The target was an SRPBCC family protein from Chloroflexota, possibly a single domain of it. The site comprised one face of a helix and the neighbouring strands and loops.

Target sequence: MPYTVEVTKTFNYPYIDVYKSLYLSVEAMKGKILVHDPDNQRFEAQMDKKLYGKYLGDRSRLEISFDTESEEQTALLITAYPVNPIGQKLMFGARKGVIPRVLEALQTEMESRLEKE

Starting nanobody: QVQLVESGGGLVQAGGSLRLSCAASRRSRYTFYMAWFRQAPGKEREFVAKIYTIGDTTTYGDSVKGRFTISRDKGKNTVYLQMDSLKPEDTAVYYCAAIEYYGLSGGIRSKVYWGQGTQVTVSS

All structures and binding changes were computed, and none was measured. Numbering runs sequentially along each chain and follows no antibody scheme.

Initially, binder R29 (CDR1) formed a salt bridge with D17 on the target helix, while binder I54 (CDR2) lay against target Y19, K20, Y23 and H36. All three CDRs met the target loop bearing P38 and D39, and CDR3 also reached the loop from T68 to E71.

## Variant 1

F32→M and Y33→D in CDR1 accompanied Y52→L in CDR2. F32 had contacted target Y15, I16, Y19 and P38, Y33 had touched D39, and Y52 had met P38 and hydrogen-bonded to D39. The prediction classed this variant as strongly affinity-reducing. No reliable binding geometry emerged, perhaps because aromatic surface was lost and an acid was placed near target D39.

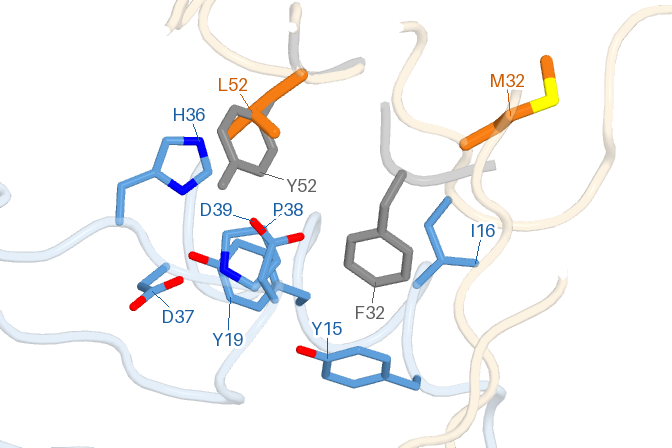
Y52→L and F32→M are overlaid on the earlier pose near target Y15, I16, P38 and D39, with old side chains gray, new ones orange and target residues blue. Throughout, dashed lines are the polar contacts of just the one model drawn; the description keeps to bonds found in a majority of the models.

## Variant 2

G103→Y and L104→G replaced CDR3 residues whose backbones had hydrogen-bonded to target E71 and T68, respectively. With both in the sequence, predicted affinity was higher, and this became the working design. Y103 lay along target T68 to E71 and hydrogen-bonded to the Y15 backbone, while G104 made no lasting contact. The added ring may have outweighed losses elsewhere, including binder K50's salt bridge to target D39, although neither substitution was tested alone.

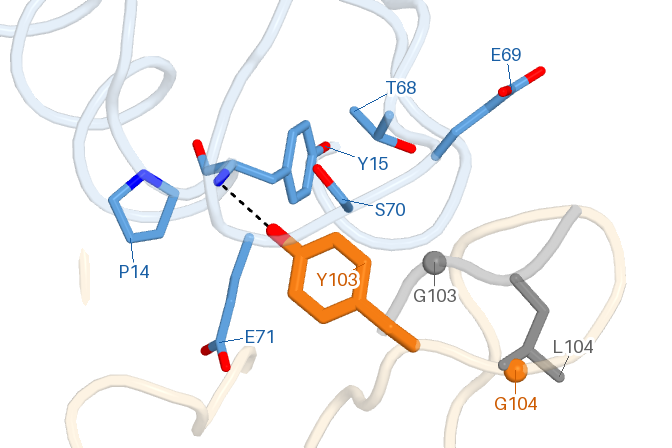
G103→Y and L104→G are shown near target Y15 and T68 to E71, with the old binder overlaid on the new pose.

## Variant 3

G106→Y altered a CDR3 position with no persistent target contact. Versus the working design, it was predicted to bind worse. Y106 only grazed target E69, possibly too little to offset the loss of glycine's backbone freedom in this version of the loop.

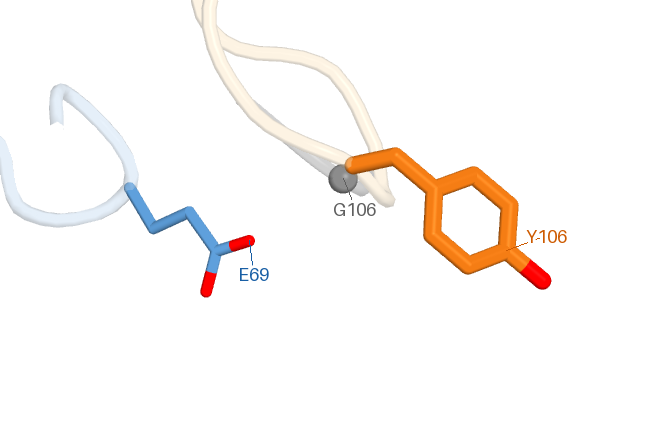
G106→Y is shown with target E69.

## Variant 4

Y103→R, G106→Y and I108→Y were combined in CDR3. Y103 had engaged target Y15 and T68 to E71, G106 had lacked a stable partner, and I108 had contacted Y15, Q41 and T68. The computed classification was affinity-reducing. The nanobody adopted a different pose, with R103 brushing target H36, Y106 against target L34 and Y108 disengaged. Removing Y103 may have released CDR3, but its role was not isolated.

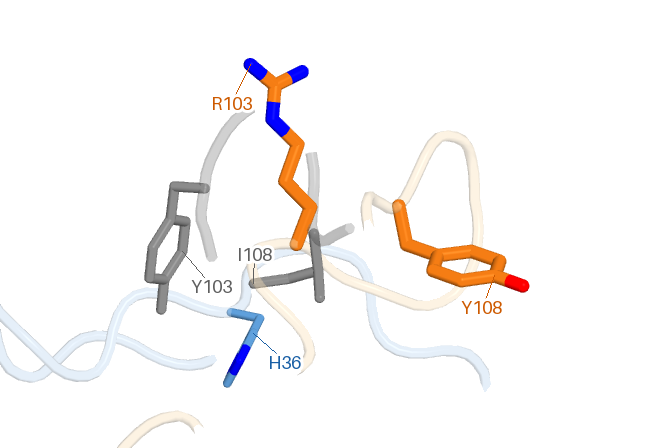
Y103→R and I108→Y are shown with target H36, with the old binder overlaid on the new pose.

## Variant 5

Y52→Q replaced a ring resting against target H36 and P38. Once it was introduced, expected affinity was much lower. The complex could not be modelled with confidence, suggesting that a flexible amide was a poor replacement for a flat aromatic surface against the histidine and proline rings.

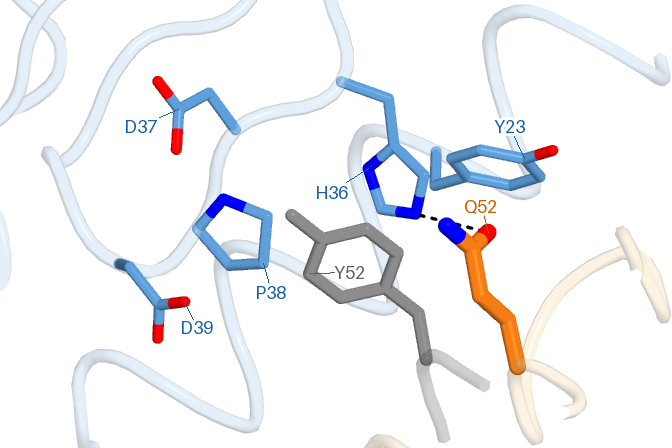
Y52→Q is shown with target Y23 and H36 to D39.

## Variant 6

F32→T, Y33→K and Y103→R were made together. F32 had contacted target Y15, I16, P38 and D39, Y33 had skimmed D39, and Y103 had bridged Y15 and the T68 to E71 loop. Relative to the working design, modelled binding was far worse. No dependable pose was found. Exchanging aromatic rings for polar or charged groups plausibly removed too much packing at once.

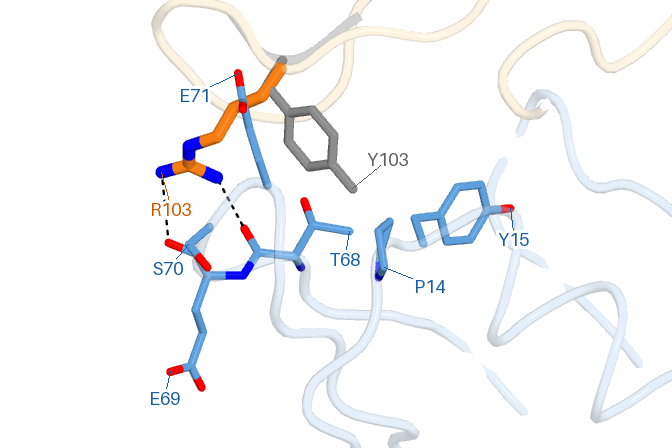
Y103→R is shown with target P14, Y15 and T68 to E71.

## Variant 7

F32→T was combined with Y101→L and G106→Y in CDR3. F32 had touched target Y15, I16, P38 and D39, Y101 had contacted I16 and hydrogen-bonded to its backbone, and G106 had been unengaged. The prediction classed the set as affinity-enhancing, and it was carried forward.

T32 met target P38 and hydrogen-bonded to D39, L101 rested against target Y15, and Y106 brushed target E69. A small hydroxyl donor suits a carboxylate, and leucine suits an aromatic face, which may explain the gain. No single substitution could be credited, although G106→Y alone had been unfavorable.

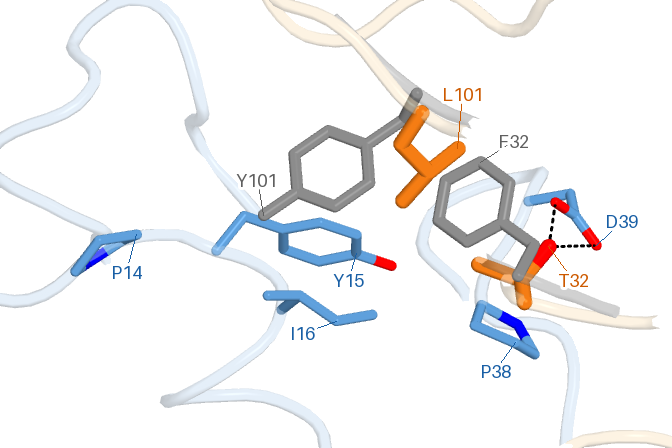
F32→T and Y101→L are shown with target Y15, I16, P38 and D39.

## Variant 8

Y103→N removed a tyrosine that had contacted target S70 and E71 and hydrogen-bonded to the Y15 backbone. With asparagine in place, predicted affinity was lower. N103 hydrogen-bonded to target T74 and the backbones of Y15, S70 and Q73, while binder T32 lost its hold on target D39. The new polar contacts may not have repaid the cost of shedding water and losing the ring.

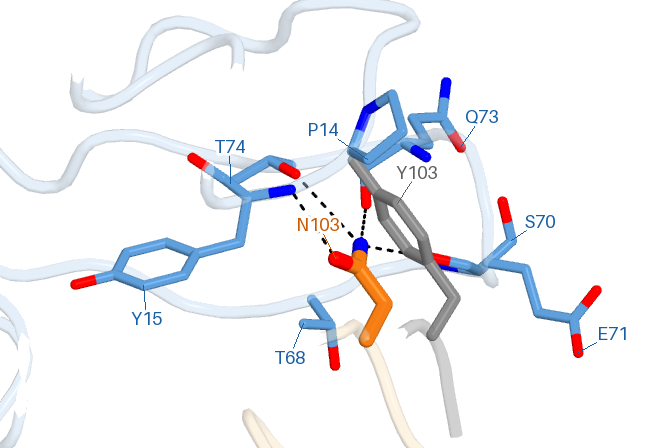
Y103→N is shown near target Y15, S70, Q73 and T74, with the old binder overlaid on the new pose.

## Variant 9

Y52→T accompanied I99→R and I108→F in CDR3. Y52 had lain against target H36 and P38, I99 had grazed D39, and I108 had contacted Y15 and T68, with a backbone hydrogen bond to T68. Against the working design, this variant was expected to bind far worse. R99 gained a salt bridge to target D39, but T52 scarcely reached H36, and F108 met Y15 and Q41 while losing T68. Given variant 5, removing Y52 probably contributed.

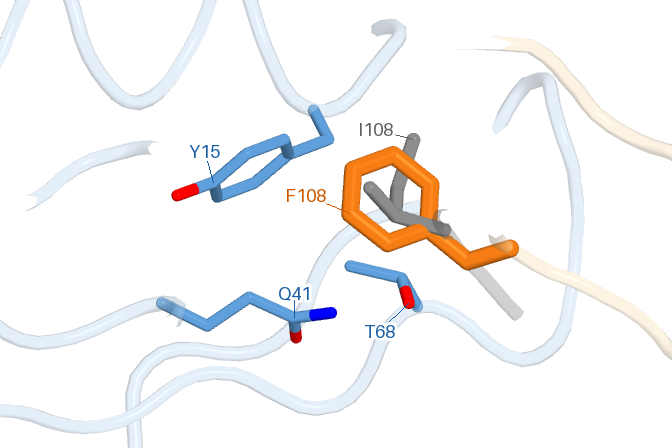
I108→F is shown with target Y15, Q41 and T68.

## Variant 10

Y103→G, Y106→G and V112→I all lay in CDR3. Y103 had engaged target Y15, S70 and E71, Y106 had skimmed E69, and V112 had made no lasting contact. The modelled effect was affinity-reducing. G103 retained only glancing contacts, G106 and I112 held none, and binder T32 lost target D39. Removal of the ring at 103 was a plausible but unisolated cause.

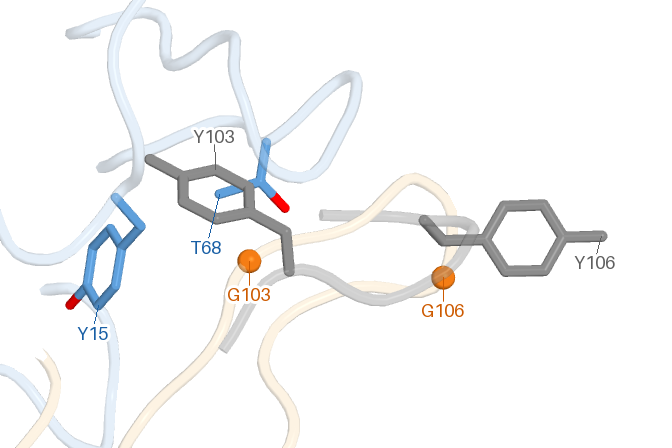
Y103→G and Y106→G are shown with target Y15 and T68, with the old binder overlaid on the new pose.

## Variant 11

R29→L replaced the arginine paired with target D17. Once leucine was present, computed affinity was much lower. L29 only brushed target I16. A shorter, uncharged side chain cannot form the salt bridge, whose loss was the likely cause.

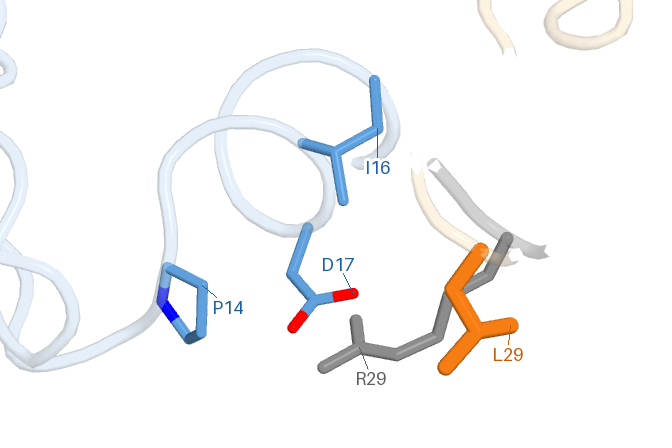
R29→L is shown with target P14, I16 and D17.

## Variant 12

I108→Y changed a residue that had contacted target Y15 and T68, with a backbone hydrogen bond to the latter. Versus the working design, it was predicted to bind better and was retained. Y108 still touched both residues, reached target E71 and hydrogen-bonded to its backbone, and used its own backbone to bond with target Q41. Binder Y103 switched its hydrogen bond from the backbone of target Y15 to that of E69, and binder S110 gained one to target D39. Tyrosine apparently preserved the packing while extending a polar tip to the loop.

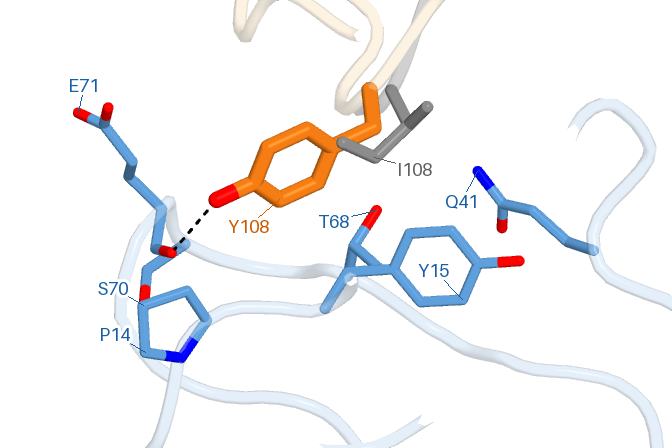
I108→Y is shown with target Y15, Q41, T68 and E71.

## Variant 13

Y103→M replaced a tyrosine that had rested on target S70 and E71 and hydrogen-bonded to the E69 backbone. The predicted classification was strongly affinity-reducing. M103 still touched S70 and E71, but the hydrogen bond disappeared, and binder Y108 lost target E71. This suggested that the two tyrosines supported each other on the loop.

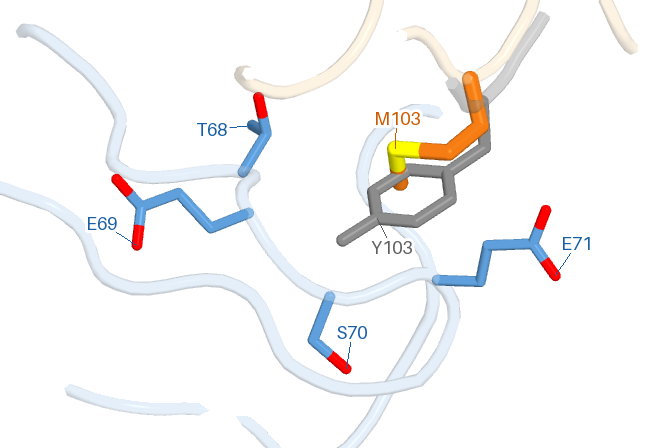
Y103→M is shown with target T68 to E71.

## Variant 14

T57→G removed a CDR2 side chain in light contact with target Y23 and H36. With glycine in the sequence, expected affinity was lower. G57 had no stable partner, and binder Y108 lost its bond to target Q41. The local contacts did not readily explain the result, although glycine may have loosened CDR2.

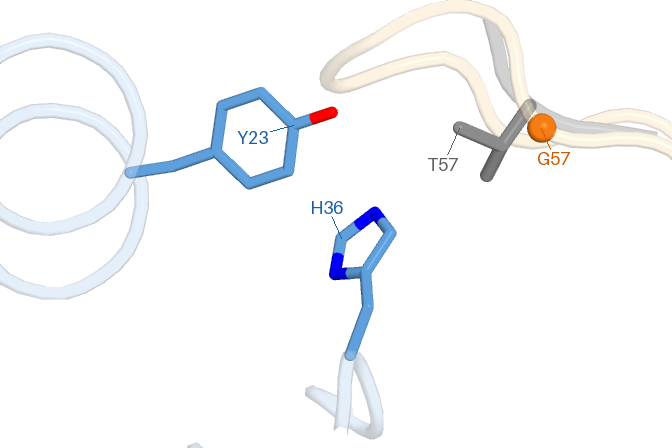
T57→G is shown with target Y23 and H36.

## Variant 15

R29→N, Y52→Q and Y108→L were combined. R29 had paired with target D17, Y52 had contacted H36 and P38, and Y108 had engaged Y15, Q41, T68 and E71. Compared with the working design, predicted binding was far worse. N29 merely grazed target I16, Q52 hydrogen-bonded to the H36 backbone but lost P38, and L108 kept only Y15 and T68. Earlier single substitutions suggested that each position could have contributed.

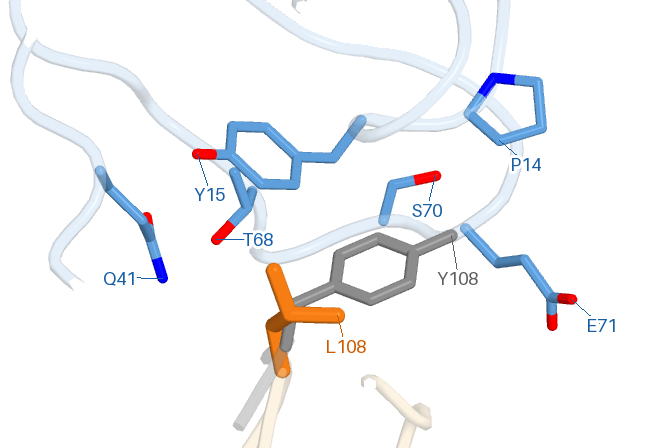
Y108→L is shown with target Y15, Q41, T68 and E71.

## Resulting design and target preferences

Variant 12 was the best overall, carrying F32→T, Y101→L, G103→Y, L104→G, G106→Y and I108→Y. Its interface was modelled with confidence, and it was predicted to bind far better than the starting nanobody.

Final sequence: QVQLVESGGGLVQAGGSLRLSCAASRRSRYTTYMAWFRQAPGKEREFVAKIYTIGDTTTYGDSVKGRFTISRDKGKNTVYLQMDSLKPEDTAVYYCAAIELYYGSYGYRSKVYWGQGTQVTVSS

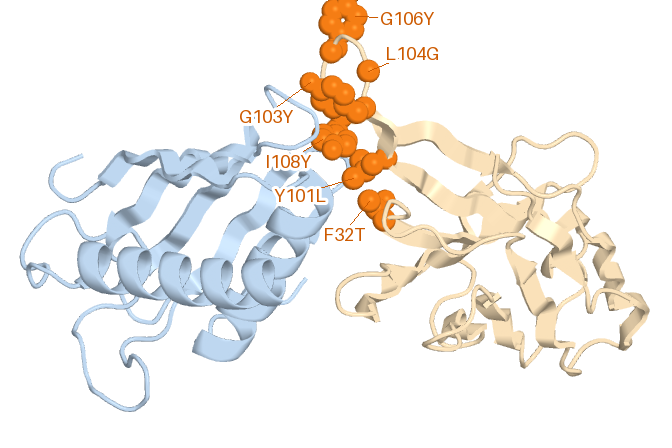
The final complex is shown with the target pale blue, the binder pale orange and side chains differing from the start as orange spheres.

The predictions favored a binder with arginine at 29 to pair with target D17, and an aromatic ring at 52 against target H36 and P38. They also favored tyrosines at binder positions 103 and 108, combining ring packing with hydrogen bonds to the backbone of the target's T68 to E71 loop. Threonine at 32 beside target D39 and leucine at 101 against target Y15 and I16 were supported only as part of a group. Binder I54 remained against the target helix but was never varied.

The predictions disfavored removing the charge at binder position 29, replacing the ring at 52 or 103, and placing glycine at 57. New hydrogen bonds or salt bridges did not rescue variants that had given up either ring.